The binder covers a largely helical surface of an anti-sigma factor antagonist from a Spirochaetota bacterium, where nonpolar side chains lie among serines and lysines. All structures and binding effects here are computed estimates, untested by experiment.

Target sequence: MKVEQRINYGYVIYDITGDITYDNFTEIEDAIKDTLPDNFINVVLNIERVPYINSSALGWLVKLMKEVNAKGYHFFLMNVNQEIMGLLKLTNTLQYFKIIPNEQVLVEKEKKKELDKILNEIEEEKQE

Starting binder, 85 residues: PPPISEEDLEFLEELLENGDDFDEDELDRVFFIFMRYFDNYPEFFEENPELLSEFFNAYVNLDFDDPDAYEELEELIREFIRFAQ

The two are predicted to dock like this:
Amino acid sequence: MKVEQRINYGYVIYDITGDITYDNFTEIEDAIKDTLPDNFINVVLNIERVPYINSSALGWLVKLMKEVNAKGYHFFLMNVNQEIMGLLKLTNTLQYFKIIPNEQVLVEKEKKKELDKILNEIEEEKQE
Amino acid sequence: PPPISEEDLEFLEELLENGDDFDEDELDRVFFIFMRYFDNYPEFFEENPELLSEFFNAYVNLDFDDPDAYEELEELIREFIRFAQ
């Protein structure tokens, strides 16, 4: 199991590869907490390469979400597959998570933010 | 249903006896006892949908300053013990 950090689109993204288990989630949790940057508040856990989770792994995701949010960050899950989505619905835990369907959503959000910034600068120049 | 381990049952019973000292580490431990039980008994959802939902809600939203919240969580723990015995 592997955790890699990257910063794109104004989000801190953690790419998880492999199984999340009761025996390894503390190491994942510590790795994330030790690398959270102070200058970004949007934190994404990318689980594209996590094919399955059991109840213990779901419990860990809930715990991580609580801890990240308590530190003043906004926690998101990204690339939740149909199997995991079914588990979130079945357990009535979907309501606790902010979900980004895929990375393209973040790409489009960044493009819109840049366009809005340009349009606002134009509007301010007209008022001068 | 499979029994709760002897160690976990002892912890839960001691927690119920001392209920007003319930801290966040104890909540985490209760929660993961429940989650591990789920891993060994996947039909639990179909048999206990309200208990499951209430445990997740308590874990996410417990107000340690509200004494009624402690009473509700203690009753959830008792219900879990009764089911798993």
């Amino acid at each position: 199991m592997k955790v890699e950090q990257r910063i794109n689109y104004g989000y801190v993204i953690y790419d998880i590869t492999g199984d999340i288990t009761y025996d390894n989630f503390t190491e994942i949790e510590d790795a994330i907490k030790d690398t959270l940057p102070d200058n970004f508040i949007n934190v994404v856990l990318n689980i594209e390469r996590v094919p399955y989770i059991n109840s213990s792994a779901l419990g860990w995701l809930v715990k991580l979400m609580k801890e990240v949010n308590a530190k003043g960050y906004h926690f998101f899950l990204m690339n939740v597959n149909q199997e995991i989505m079914g588990l979130l619905k079945l357990t009535n835990t979907l309501q606790y998570f902010k979900i980004i369907p895929n990375e393209q959503v973040l790409v489009e959000k960044e493009k819109k933010k840049e366009l809005d910034k340009i349009l606002n600068e134009i509007e301010e120049e007209k008022q001068e | 249903p499979p029994p709760i381990s002897e160690e976990d049952l002892e912890f839960l019973e001691e927690l119920l006896e001392n209920g007003d000292d319930f801290d966040e580490d104890e909540l985490d431990r209760v929660f993961f006892i429940f989650m591990r039980y789920f891993d060994n008994y996947p039909e639990f959802f179909e048999e206990n949908p309200e208990l499951l939902s209430e445990f997740f809600n308590a874990y996410v939203n417990l107000d340690f300053d509200d004494p009624d919240a402690y009473e509700e969580l203690e009753e959830l723990i008792r219900e879990f013990i009764r089911f798993a015995q």

This minibinder meets the target with its second and third helices. Each round mutates the parent, the best design so far. Residues belong to the binder unless assigned to the target.

Problem: Arg36 packs against and hydrogen-bonds to target Tyr22, while Pro49 and Asp66 make no steady contact. Is the binder worse after Arg36→Ser, Pro49→Ser and Asp66→Asn?

Solution: Yes, it is predicted to bind worse, and the parent stays. No reliable pose emerges. Serine may be too short to reach the tyrosine, but the three mutations cannot be separated.

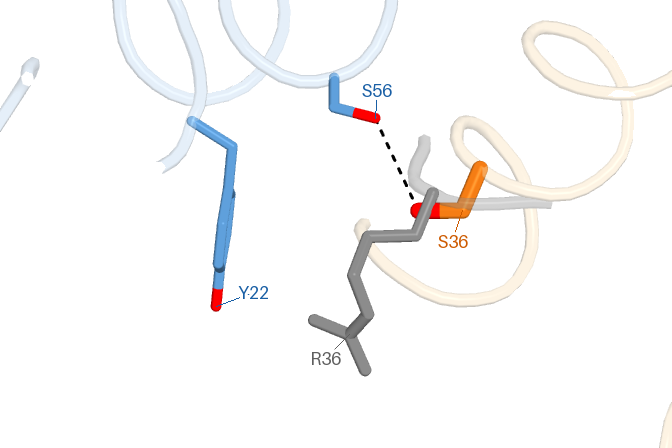
Arg36→Ser near target Tyr22 and Ser56, with the old side chain gray, the new one orange and target residues blue. Here and below, any dashes link polar atoms that lie close in one sampled model; the text goes by what most predictions agree on, which may be fewer bonds.

Problem: In helix 3, Leu52 touches target Thr91, Phe56 touches target Leu58, Val62 and Thr93, and Val60 touches target Tyr96. Does binding go down with Leu52→Phe, Phe56→His and Val60→Pro?

Solution: Yes, predicted binding falls sharply, and the placement becomes uncertain. Histidine brings polarity to a largely nonpolar patch and proline can disrupt a helix, so either might contribute.

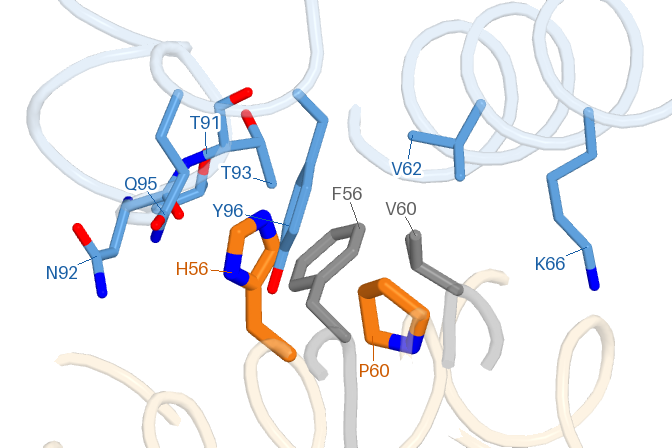
Phe56→His and Val60→Pro, overlaid on the parent's pose, near target Val62, Thr93 and Tyr96.

Problem: Phe31, in helix 2, lies against target Gly59. Would Phe31→Asp hurt the grip?

Solution: Yes, the modelled grip is far weaker, with no dependable pose. Glycine has no side chain to offer, so a charge here probably loses water without finding a partner.

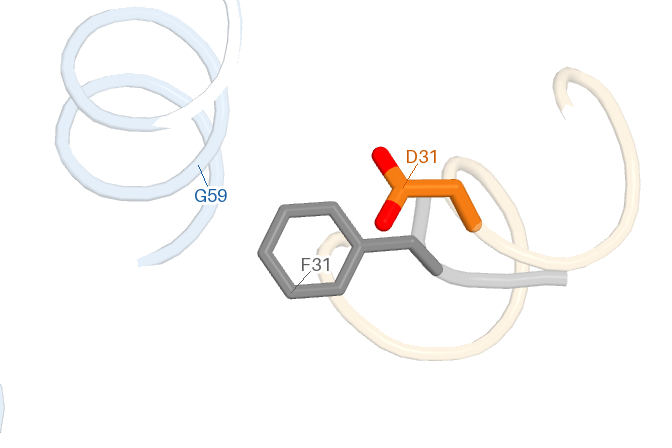
Phe31→Asp, overlaid on the parent's pose, beside target Gly59.

Problem: Tyr59, in helix 3, rests on target Val62, Lys63 and Lys66, with a backbone hydrogen bond to the last. How would Tyr59→Arg change the interaction?

Solution: It is expected to weaken it greatly. The pose is unresolved, but arginine plausibly sacrifices ring packing while bringing positive charge toward two lysines.

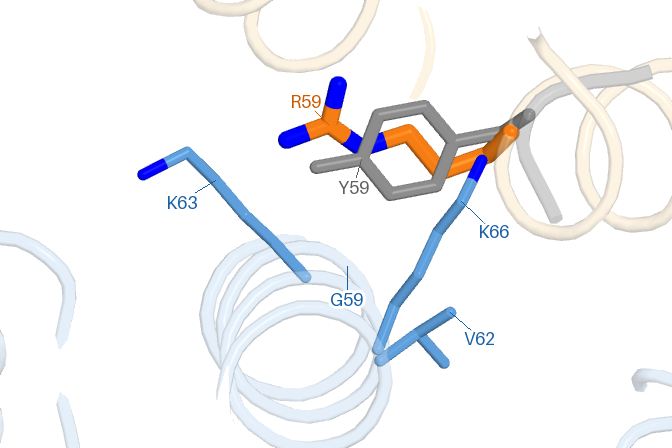
Tyr59→Arg near target Val62, Lys63 and Lys66.

Problem: Again Phe31 sits against target Gly59. Does Phe31→Tyr do anything to binding?

Solution: Yes, predicted binding is much weaker, and no convincing complex forms. The added hydroxyl may crowd the site or be buried unpaired.

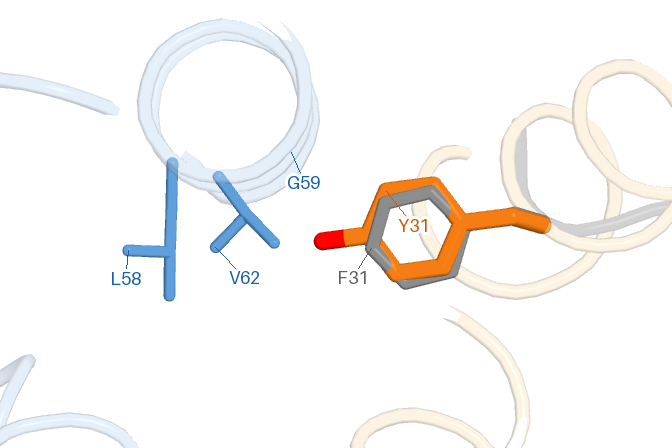
Phe31→Tyr, overlaid on the parent's pose, near target Leu58, Gly59 and Val62.

Problem: Phe32 touches target Tyr22, Phe25, Gly59, Trp60 and Lys63. Asp39 hydrogen-bonds to target Ser55 and Ser56, and Phe45 touches target Leu90 and Thr91. Tighter or looser after Phe32→Leu, Asp39→Met and Phe45→Pro?

Solution: Far looser, by prediction, with no trustworthy pose. Two rings and a hydrogen-bonding carboxylate disappear together, so no single loss can be blamed.

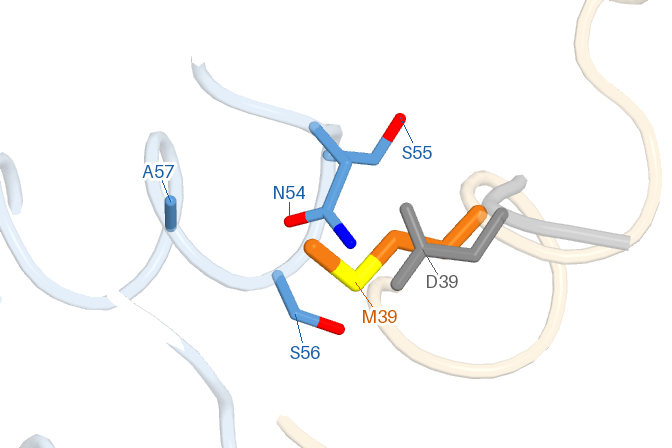
Asp39→Met, overlaid on the parent's pose, near target Asn54, Ser55 and Ser56.

Problem: The parent still has Phe31 on target Gly59. Is it a worse binder after Phe31→Leu?

Solution: No, it is predicted to bind better and becomes the parent. Leucine keeps the glycine contact. Phe38 gains packing on target Thr91 and Asn57 a hydrogen bond to target Tyr96, while Arg36 and Ser53 lose hydrogen bonds. A smaller, still nonpolar side chain may let the helices settle more comfortably.

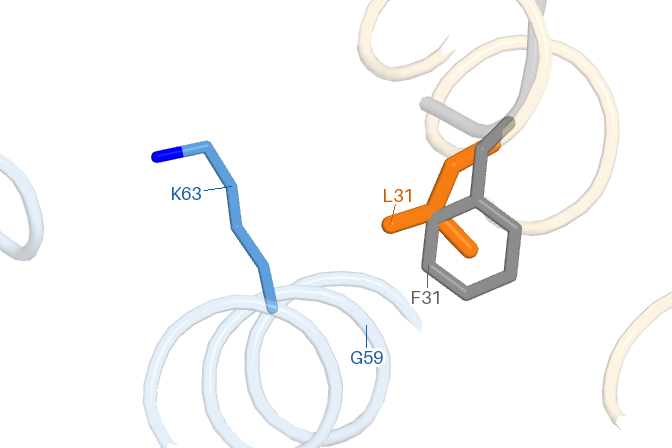
Phe31→Leu near target Gly59 and Lys63.

Problem: Met35 touches target Ser55, Ser56 and Gly59, Phe38 touches target Ser55 and Thr91, and Phe44 has no steady contact. Does binding drop with Met35→Leu, Phe38→Tyr and Phe44→Leu?

Solution: No, predicted binding rises greatly, and all three carry forward. Leu35 touches both serines and adds a backbone hydrogen bond to target Ser55. Tyr38 keeps only that serine, and Leu44 stays uninvolved. Asp39 gains a hydrogen bond to target Asn54, and Phe56 reaches target Gly59 as Leu31 eases away. The set may seat this polar region better, though the credit cannot be divided.

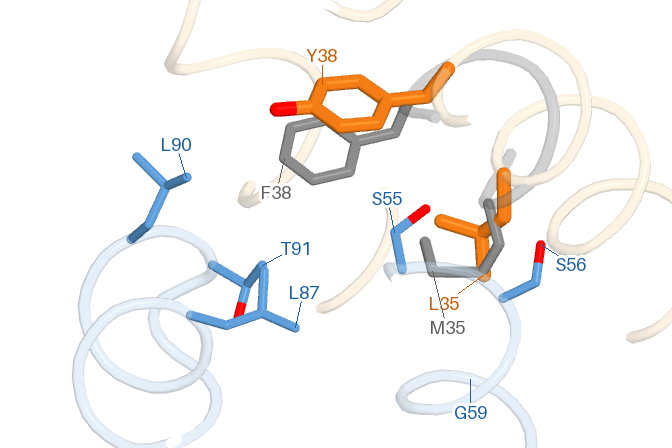
Met35→Leu and Phe38→Tyr near target Ser55, Ser56, Gly59 and Thr91.

Problem: Leu31 now only grazes target Gly59. Would Leu31→Thr hurt the grip?

Solution: Yes, the computed grip weakens severely and the pose becomes unreliable. So faint a contact hardly explains this. Since aspartate and tyrosine also lose here, the position probably needs a wholly nonpolar side chain, perhaps to support the binder's own packing.

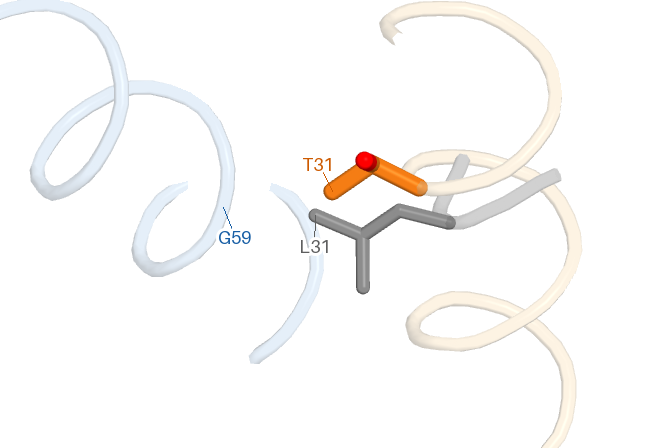
Leu31→Thr beside target Gly59.

Problem: Asp39 hydrogen-bonds to target Asn54, Ser55 and Ser56, including the serines' backbone. How would Asp39→Tyr change the interaction?

Solution: It is predicted to weaken it greatly, leaving no credible pose. A compact carboxylate can accept several hydrogen bonds at the start of a target helix, which a bulky ring presumably cannot match.

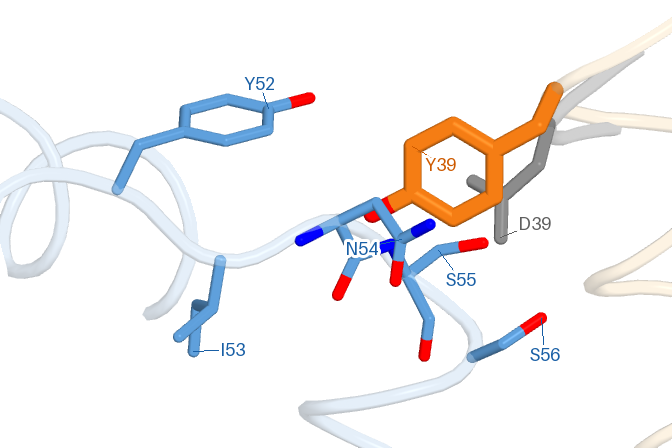
Asp39→Tyr, overlaid on the parent's pose, near target Asn54, Ser55 and Ser56.

Problem: In helix 3, Leu52 touches target Thr91, while Pro49 and Ala58 lack steady contacts. Do Pro49→Ser, Leu52→Ile and Ala58→Ser affect binding?

Solution: Yes, they strengthen predicted binding, giving a new parent. Ser49 meets target Leu90, Ile52 keeps the threonine contact, and Ser58 makes none. Phe32 regains target Lys63, though Leu35 loses target Ser56. Helix 3 may fit better, but Ser49 also appeared in the first round's losing trio, so it earns no individual credit.

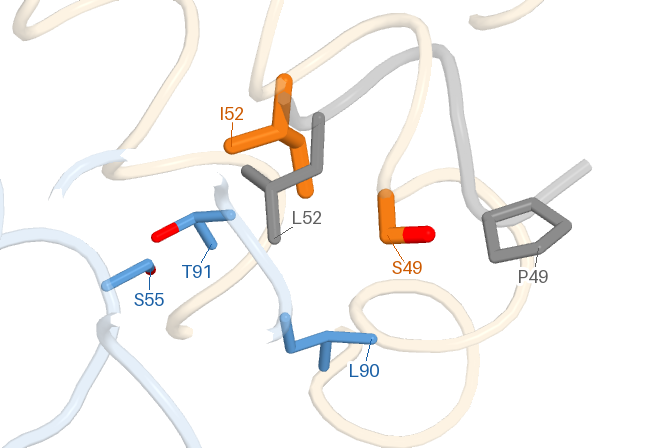
Leu52→Ile and Pro49→Ser near target Leu90 and Thr91.

Problem: Asn57 hydrogen-bonds to target Tyr96. Tighter or looser after Asn57→His?

Solution: Neither, in the model, so asparagine stays. Histidine merely brushes the tyrosine, suggesting that the hydrogen bond contributes little.

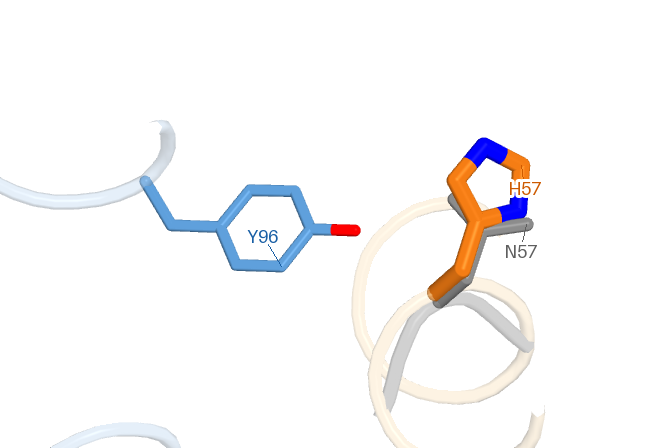
Asn57→His beside target Tyr96.

Problem: Phe83, in helix 4, has no steady target contact. Is the binder worse after Phe83→Ile?

Solution: No, it is expected to bind about the same, and the parent stands. Isoleucine also lies away from the interface, which likely explains the tolerance.

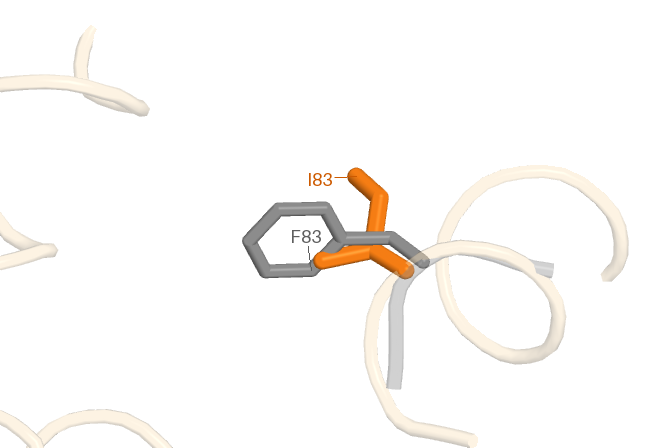
Phe83→Ile, with no target residue close enough to draw.

Problem: Glu75, also in helix 4, makes no lasting contact with the target. Does binding decline with Glu75→Ser?

Solution: No, predicted binding stays level, and the mutation is not kept. Serine makes no contact either, and this distant charge seems unimportant.

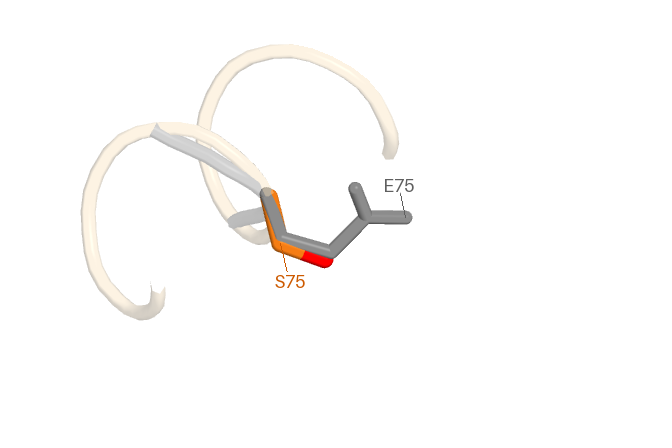
Glu75→Ser, with no target residue in range.

Problem: Asp28 touches target Lys63, near the like charge of target Glu67. Leu35 sits on target Ser55, and Asp39 bonds to target Asn54 and both serines. Would Asp28→Leu, Leu35→Ile and Asp39→Asn hurt the grip?

Solution: Yes, the predicted grip is far weaker, with no settled pose. Asparagine preserves aspartate's size but loses its charge and trades an acceptor for a donor. That could disturb the hydrogen bonds, though the other mutations may matter too.

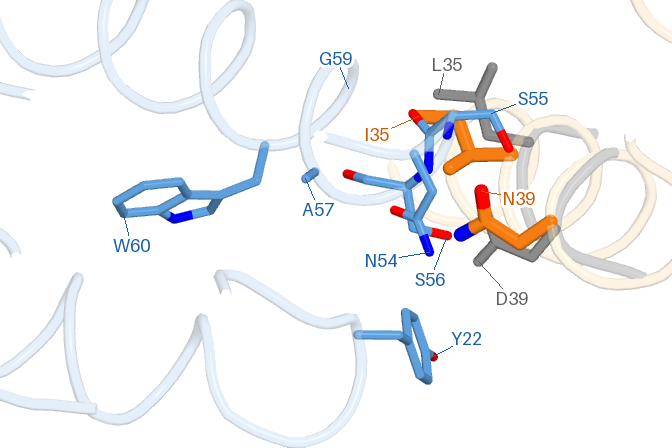
Asp39→Asn and Leu35→Ile, overlaid on the parent's pose, near target Asn54, Ser55 and Ser56.

Problem: Asn48, in helix 3, has no steady target contact. How would Asn48→His change the interaction?

Solution: It is predicted to strengthen it, and this becomes the parent. Histidine makes no steady contact either, so the contacts leave the gain unexplained.

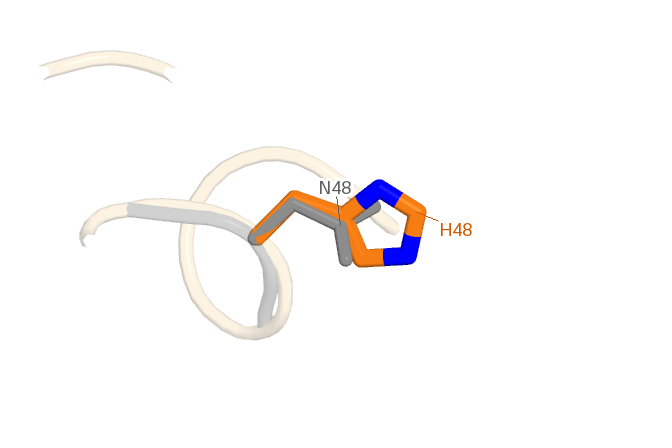
Asn48→His, with no target residue near enough to show.

Problem: Phe45 lies against target Ser55, Leu87, Leu90 and Thr91. Does Phe45→Ile do anything to binding?

Solution: Not really: the prediction is neutral, and phenylalanine stays. Isoleucine keeps only target Leu90. Ser53 trades packing on target Thr91 for a hydrogen bond to target Asn92, and Asp39 loses its bond to target Asn54. A smaller hydrophobic group apparently suffices here.

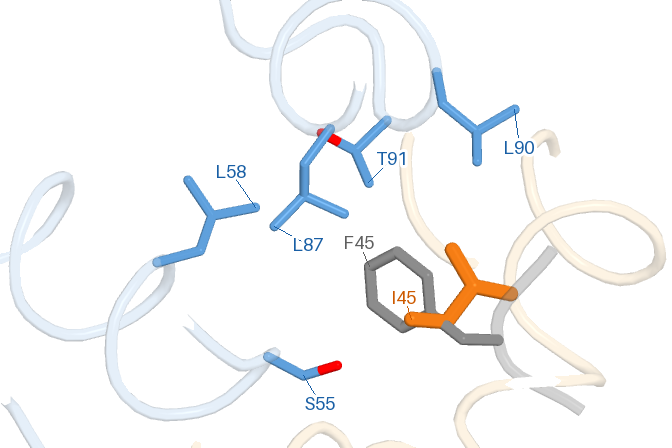
Phe45→Ile near target Ser55, Leu87, Leu90 and Thr91.

Problem: Asp28, Leu35 and Ser53 touch target Lys63, Ser55 and Thr91, respectively. Tighter or looser after Asp28→Leu, Leu35→Val and Ser53→Phe?

Solution: Much looser in the model, with the placement in doubt. Phenylalanine may crowd the threonine. This trio also shares Asp28→Leu and a beta-branched residue 35 with an earlier losing one, making both suspect without isolating either.

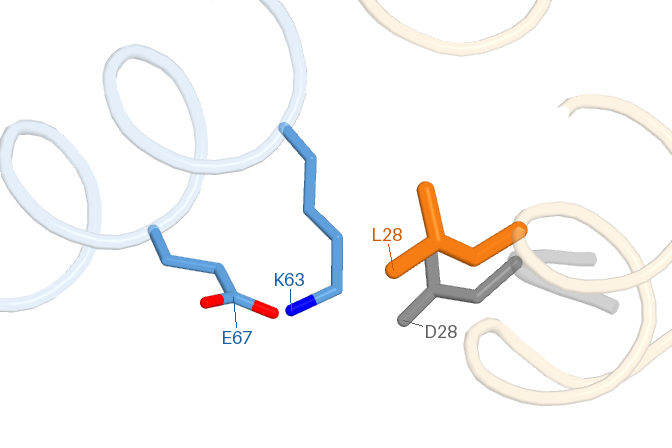
Asp28→Leu, overlaid on the parent's pose, near target Lys63 and Glu67.

Problem: Phe32 nestles among target Tyr22, Phe25, Ser56, Gly59, Trp60 and Lys63. Arg36 also touches that tyrosine, and Tyr38 skims target Ser55. Is the binder worse after Phe32→Met, Arg36→Leu and Tyr38→His?

Solution: Yes, it is predicted to bind far worse, without a reliable pose. Methionine may fill the aromatic pocket poorly, though position 32 is never tested alone.

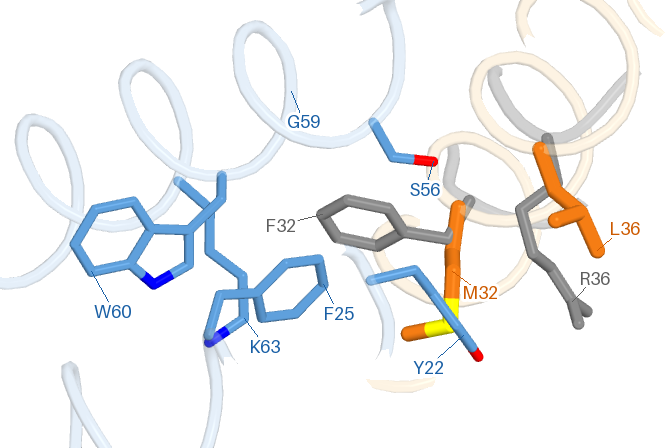
Phe32→Met and Arg36→Leu, overlaid on the parent's pose, near target Tyr22, Phe25 and Trp60.

The best design is the parent produced by Asn48→His, which also carries Phe31→Leu, Met35→Leu, Phe38→Tyr, Phe44→Leu, Pro49→Ser, Leu52→Ile and Ala58→Ser. Its interface is modelled with confidence, and its predicted binding far exceeds the starting binder's.

Final binder: PPPISEEDLEFLEELLENGDDFDEDELDRVLFIFLRYYDNYPELFEEHSELISEFFNSYVNLDFDDPDAYEELEELIREFIRFAQ

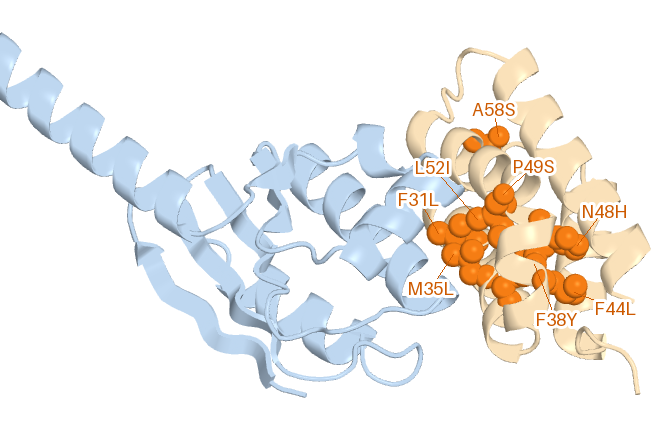
The final complex, with the target pale blue, the binder pale orange and side chains that differ from the start as orange spheres.

What does this target want? The predictions favor aspartate at binder position 39, bonding to target Asn54, Ser55 and Ser56, tyrosine at 59 against target Val62 and the lysines, and leucine at 31. Phe32 in the aromatic pocket and Phe56 over target Leu58 and Val62 appear to carry much of the packing, supported by Leu35, Ile52 and Val60, although these are changed only in groups. Position 45 accepts phenylalanine or isoleucine, and 57 asparagine or histidine.

The predictions argue against polar groups at 31, a bulky ring at 39 and positive charge at 59. More tentatively, they discourage prolines at 45 and 60, beta-branching at 35, and replacing Asp28, Phe32 or Arg36.